The starting design is a 94-residue helical minibinder, modelled against a peptidase S24/S26A/S26B/S26C domain-containing protein from Calditrichota. All structures and binding effects here are computed, and none is measured.

Target sequence: MDRAKKLNISAGFSDAQAREEFFRLPRVEFLLQETNPAEAGEIGKMVMNERLEIADRFSMEVPDSRMSDAGIRKGDYVVIQRRKNYRPGDLLAVKLGDKALIRRYFPTANRIRLECATPDRQTMILDMDTPGFVILGCVVQVIREIG

Starting design: STFDRAEKLIEEAEAIIKAGDASNEEIAKLAERLLNIIHVLVVMMIIIKKRLKSPDISKEERKELKKRLKRIIELVDEGAKLYKKLKEMLEERQ

The predicted pose of the binder on its target:
Amino acid sequence: MDRAKKLNISAGFSDAQAREEFFRLPRVEFLLQETNPAEAGEIGKMVMNERLEIADRFSMEVPDSRMSDAGIRKGDYVVIQRRKNYRPGDLLAVKLGDKALIRRYFPTANRIRLECATPDRQTMILDMDTPGFVILGCVVQVIREIG
Amino acid sequence: STFDRAEKLIEEAEAIIKAGDASNEEIAKLAERLLNIIHVLVVMMIIIKKRLKSPDISKEERKELKKRLKRIIELVDEGAKLYKKLKEMLEERQ
């Protein structure tokens, strides 16, 4: 059996070189850049609004290490599936104000509990109508760079 | 490799479409596997585009990454086309 080829890609890309793109970025990737506007700056908000959406799935970079016990690390990529309904315990990508987060989702009648997957299971409780809260979808894949 | 897996899934999809005798379960399973690999390839595109923006990238690495990016785009396009065909086959049977 032949050895699998590895794609060894390092972080370190800059926005200045984005204009030579072979491929326009998806709209969801633009949302990820907006979730940290201090780092993205004004240029990041102008990123092209092209979207790769196949079967209501898109990808995003994991923004923190709060889901480590679920096997999700900061810098990983996750594939997010938009669905009509989400179930208690689902791993969700959510937008809260400026931030995109990955958390476990536990809804009640008029509140939402968002749990980290860390030993302390830090939890945030929101009303269903909290301004700036948007469910982006559920995590269906985790993709990690090797090397 | 991801490329090898994508190529094998594409070949399998082409064969199933041509033969036309696969069960609904087989078609659905293949469509899901194809969709999964397509999105791995999309993540690879994002990572390559980020690397290509780096000011410290060598000419050799840039050339290799552009070659890989071209191949990834071809696989995503082909995979997405086949995914749609597999889904259409399932819808026609139900």

The binder's second helix does most of the work. At one end, its Glu32 and Asn36 make polar contacts with target Arg57 and Gln141, while its His39 hydrogen-bonds to the backbone of target Ile54. Binder Leu35, Val40, Val42, Val43, Ile46 and Ile47 cover a largely hydrophobic surface that includes target Leu52, Ala55, Tyr77 and Ile143. Binder Lys50 pairs with target Glu61, and Tyr83, on the third helix, rests against target Ala55.

## Candidate 1

With lysine in place of Glu11, isoleucine in place of Val40 and lysine in place of Ala80, the binder is predicted to engage the target better. Position 40 keeps its contact with target Ile143, and Lys80 lies against target Ile54, which alanine only grazed. Position 11 stays off the interface. Longer side chains may fill the interface better, though the pose also changes. This becomes the working design.

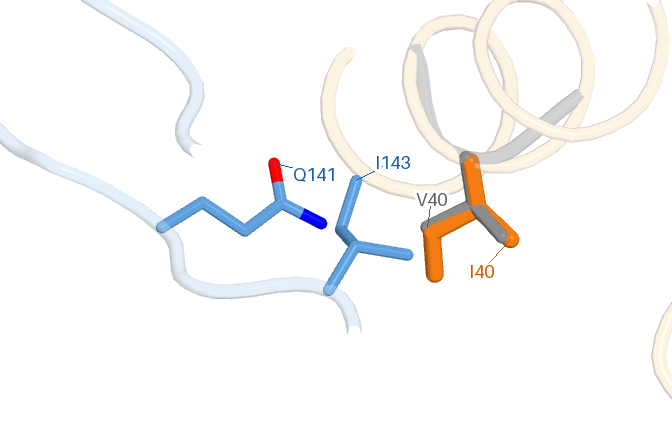
Isoleucine in place of Val40 near target Gln141 and Ile143, with the old binder overlaid on the new pose (old side chain gray, new orange, target residues blue). The close-ups each come from a single predicted structure, whose polar contacts are dashed; only those that persist from model to model count as bonds in the text.

## Candidate 2

Incorporating valine in place of Lys53, glycine in place of Leu69 and isoleucine in place of Lys70 is expected to reduce affinity sharply. No reliable pose emerges. None of the original residues touches the target steadily, so lost contacts do not explain this, but glycine may destabilize the third helix.

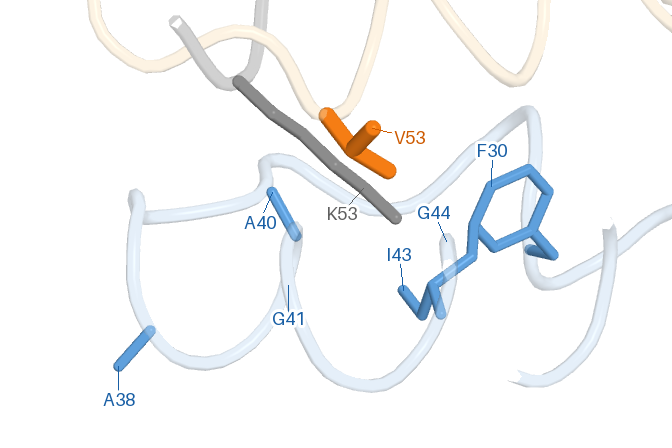
Valine in place of Lys53, with target Phe30, Ala38 and Ile43.

## Candidate 3

Aspartate in place of Asn24 and phenylalanine in place of Lys49: a probable large improvement. Position 24 remains away from the target. Where lysine had no lasting contact, Phe49 meets target Leu31, Ile43 and Val47, a hydrophobic patch that plausibly favors an aromatic ring. As the pose shifts, binder Ile46 reaches target Leu52 and binder Ile73 reaches target Arg51, while binder Ile47 leaves target Glu145. Both mutations join the working design.

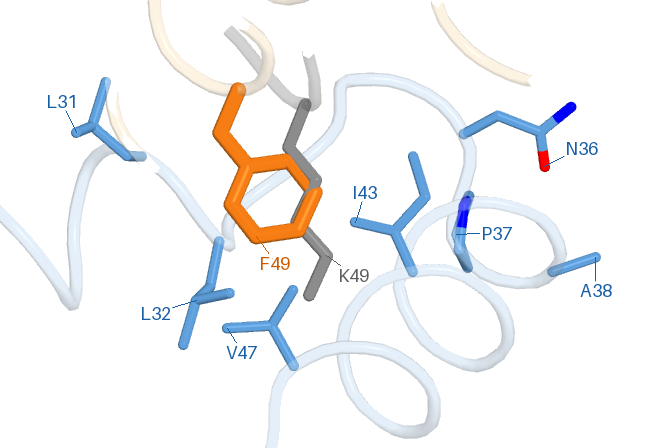
Phenylalanine in place of Lys49, with target Leu31, Ile43 and Val47.

## Candidate 4

Introducing threonine in place of Asn36, lysine in place of Leu52 and tyrosine in place of Asp77 greatly decreases predicted affinity. Thr36 lacks asparagine's hydrogen bonds to target Arg57 and Gln141. Tyr77 trades a salt bridge with target Arg51 for contact with target Ile43, Met46 and Val47. Lys52 gains a salt bridge to target Glu34, but in the shifted pose the new contacts apparently cannot replace the old.

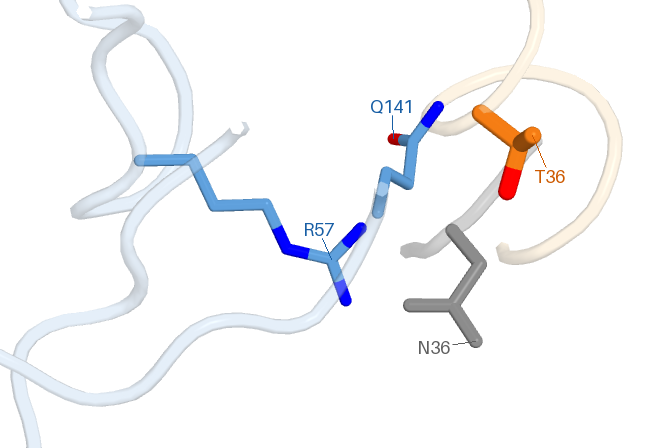
Threonine in place of Asn36, with target Arg57 and Gln141.

## Candidate 5

With tyrosine in place of Leu35 and valine in place of Ile40, modelled binding is far worse than for the working design. The complex cannot be placed reliably. Leu35 fits against target Ala55 and Arg57, where a ring may be too bulky, and valine offers target Ile143 less surface.

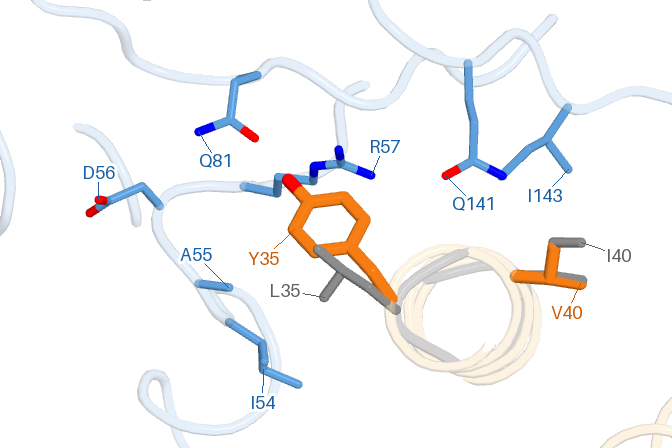
Tyrosine in place of Leu35 and valine in place of Ile40, overlaid on the earlier pose with target Ala55, Arg57 and Ile143.

## Candidate 6

Incorporating glutamate in place of Ala22, aspartate in place of Glu32 and arginine in place of Phe49 is predicted to cut affinity steeply. The shorter Asp32 loses the salt bridge to target Arg57. Arg49 abandons the hydrophobic patch for a hydrogen bond to the backbone of target Glu34, and the pose shifts. Either loss could matter, whereas position 22 makes no contact.

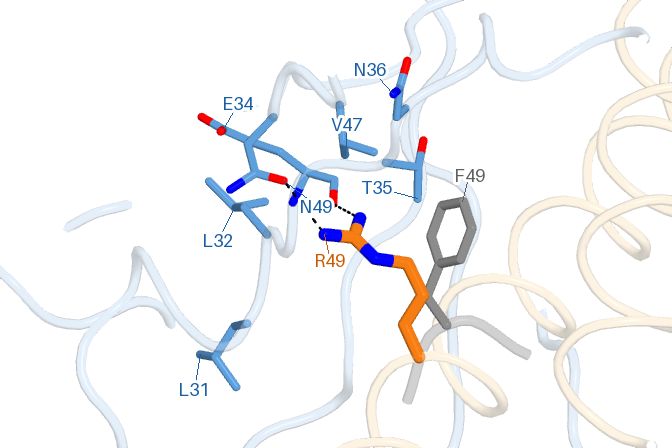
Arginine in place of Phe49, with target Leu31, Glu34 and Val47.

## Candidate 7

Tyrosine in place of Leu35, threonine in place of Val42 and arginine in place of Lys80: a probable severe impairment. The pose is too uncertain to read. Thr42 puts a hydroxyl where valine met target Leu52, and Arg80 may disturb lysine's contacts with target Ile54 and the Glu50 backbone. Tyr35 is again suspect, though never tested alone.

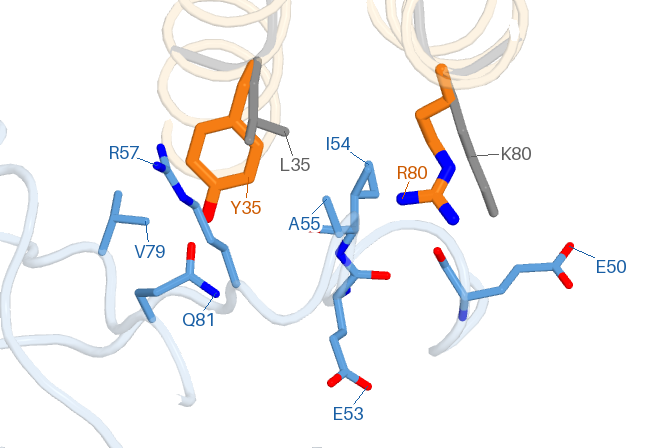
Tyrosine in place of Leu35 and arginine in place of Lys80, overlaid on the earlier pose with target Glu50, Ile54, Ala55 and Arg57.

## Candidate 8

Introducing glutamate in place of Lys53 and lysine in place of Ile73 lowers computed affinity considerably. Glu53 loses lysine's hydrogen bond to the backbone of target Phe30 and only brushes target Leu31. Lys73 keeps target Met46 but loses Arg51, whose salt bridge with binder Asp77 also breaks, perhaps because of the added positive charge nearby. Binder Lys80 gains a salt bridge with target Glu50, evidently too little compensation.

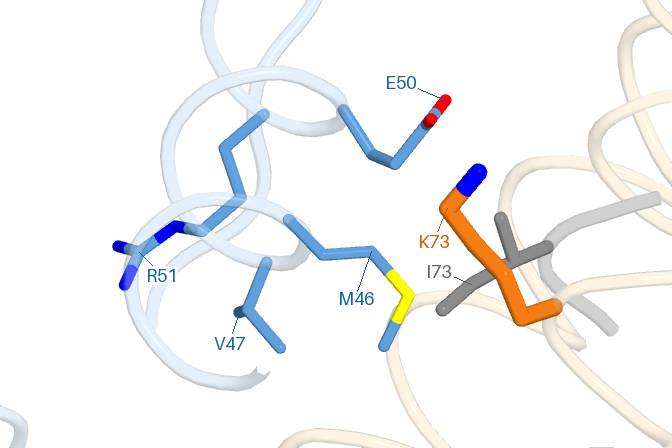
Lysine in place of Ile73, with target Met46, Glu50 and Arg51.

## Candidate 9

With arginine in place of Glu32 and phenylalanine in place of Ile73, the target is expected to be held far more weakly. No dependable complex forms in the model. Arg32 would confront target Arg57 with a like charge, and Phe73 may overfill the space beside target Met46 and Arg51.

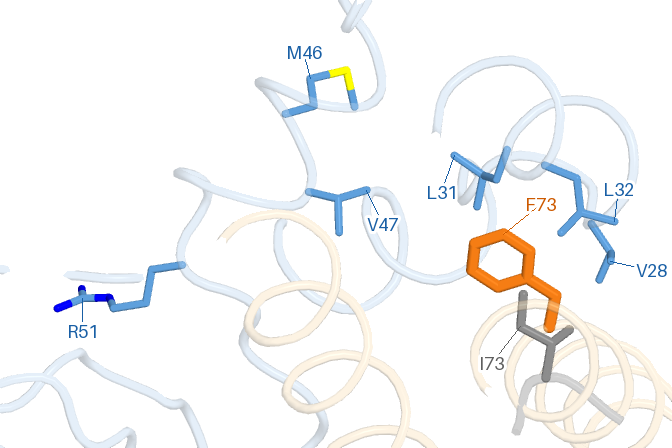
Phenylalanine in place of Ile73, with target Met46, Val47 and Arg51.

## Candidate 10

Incorporating aspartate in place of His39 and valine in place of Ile40 is predicted to weaken binding greatly. Asp39 forms a salt bridge with target Arg57 and still touches Val79, but loses histidine's hold on target Ile54. Val40 hardly reaches target Ile143, and the pose shifts. Smaller side chains may leave this region underfilled.

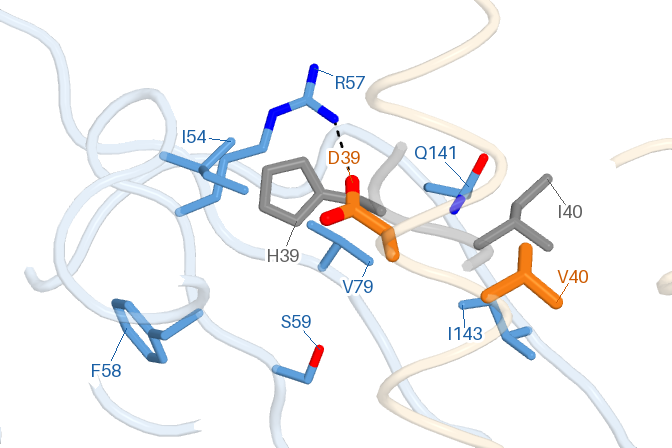
Aspartate in place of His39 and valine in place of Ile40, with target Ile54, Arg57, Val79 and Ile143.

## Candidate 11

Phenylalanine in place of His39, lysine in place of Phe49 and glutamate in place of Lys53: a probable major impairment. In a different pose, Phe39 spreads across target Leu52, Arg57, Phe58, Ser59 and Val79 without histidine's hydrogen bond. Lys49 leaves the hydrophobic patch to pair with target Glu50, and Glu53 loses contact. Those losses could explain the result whatever Phe39 contributes.

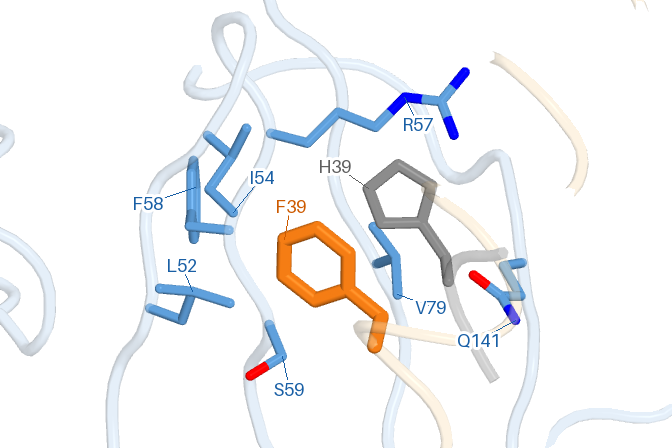
Phenylalanine in place of His39, with target Leu52, Arg57, Phe58 and Val79.

## Candidate 12

Introducing tryptophan in place of His39 and asparagine in place of Arg62 leaves predicted affinity about unchanged. Trp39 gives up the hydrogen bond to target Ile54 but keeps histidine's neighbors and adds target Leu52, Glu53, Phe58 and Ser59. Asn62 loses the salt bridge to target Glu39. Broader packing may offset the polar losses. Neither mutation is kept.

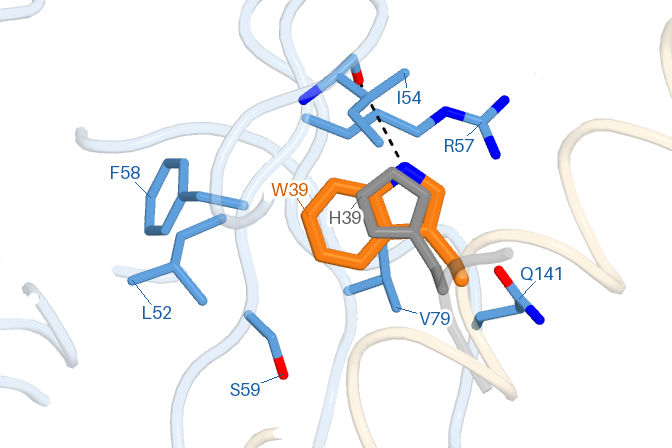
Tryptophan in place of His39, with target Leu52, Ile54, Arg57 and Val79.

## Candidate 13

With glutamine in place of Glu32, phenylalanine in place of Ile46 and methionine in place of Phe49, computed binding falls far below that of the working design. The model finds no convincing placement. Gln32 lacks the charge that paired with target Arg57, Phe46 may crowd target Leu52 and Tyr77, and Met49 removes the ring from the hydrophobic patch.

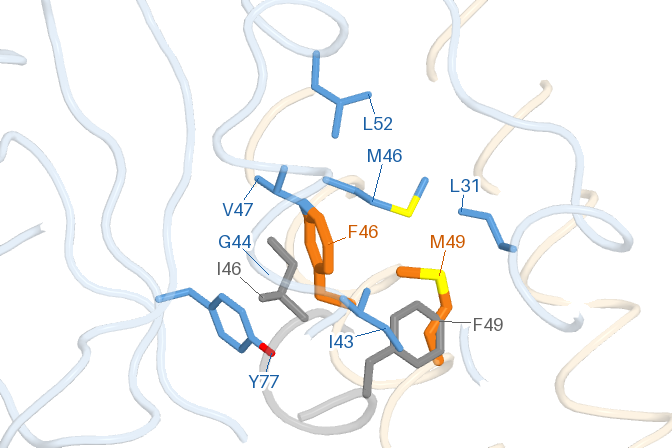
Phenylalanine in place of Ile46 and methionine in place of Phe49, with target Leu31, Ile43, Leu52 and Tyr77.

## Candidate 14

Incorporating glutamine in place of Val42, arginine in place of Lys50 and lysine in place of Ile73 is expected to reduce affinity heavily. Gln42 and Lys73 turn to target Glu50, giving up target Leu52 and Arg51, respectively. Where lysine only skimmed target Glu61, Arg50 forms a salt bridge and also hydrogen-bonds to target Gln33 and Tyr77. Yet the shifted pose costs binder Asn36 and His39 their bonds to the target backbone, suggesting that the new polar contacts come at the expense of fit.

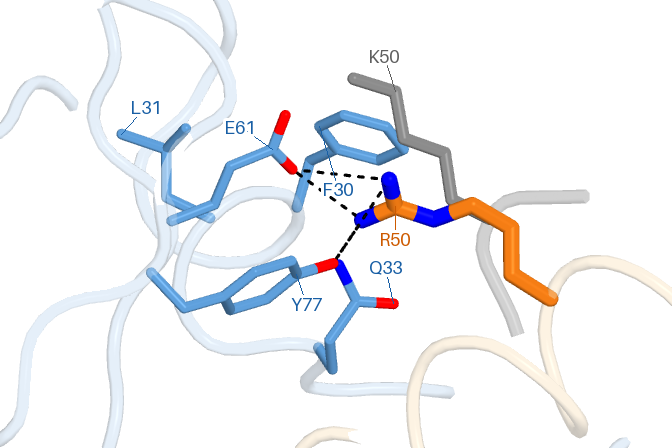
Arginine in place of Lys50, with target Gln33, Glu61 and Tyr77.

## Candidate 15

Glutamine in place of Lys29 and asparagine in place of Ser54: a probable improvement. Neither position contacts the target steadily, before or after. Binder Leu52 newly meets target Ile43, but the contacts offer no direct explanation. Both mutations are kept.

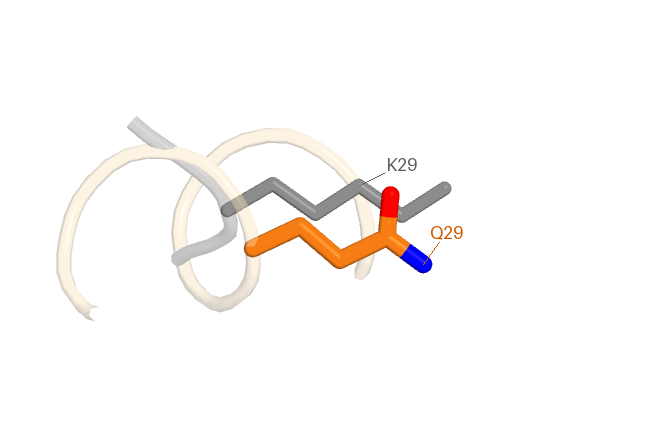
Glutamine in place of Lys29, with no target residue close enough to draw.

## The final design

Candidate 15 is the best overall, with a confidently modelled interface and far better predicted binding than the start. It carries Lys11, Asp24, Gln29, Ile40, Phe49, Asn54 and Lys80.

Final sequence: STFDRAEKLIKEAEAIIKAGDASDEEIAQLAERLLNIIHILVVMMIIIFKRLKNPDISKEERKELKKRLKRIIELVDEGKKLYKKLKEMLEERQ

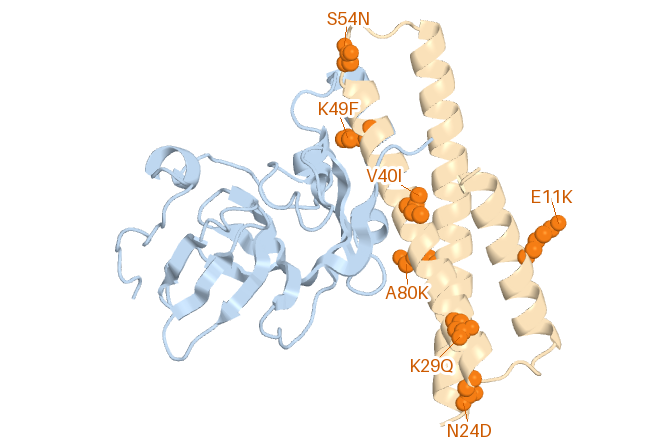
The final complex, target pale blue and binder pale orange, with side chains that differ from the start as orange spheres.

## What the target wants

Because mutations came in groups, preferences at single positions are inferences. The predictions favor a hydrophobic second helix: Leu35 against target Ala55, Ile40 against target Ile143, Val42 and Ile46 against target Leu52, and Val43 and Ile47 against target Tyr77. They favor an aromatic Phe49 on the patch around target Leu31 and Ile43. Binder position 39 suits histidine, and tryptophan appears tolerated.

Among polar contacts, they favor binder Glu32 and Asn36 at target Arg57 and Gln141, and binder Lys53 near the target backbone. On the third helix, they favor Ile73 and Asp77 at target Arg51, and Lys80 along target Ile54.

They argue against rings at binder positions 35, 46 and 73, glycine at 69, and shortening, neutralizing or reversing Glu32. Polar residues at 42, 49 or 73 also fare poorly, even when they gain hydrogen bonds or salt bridges.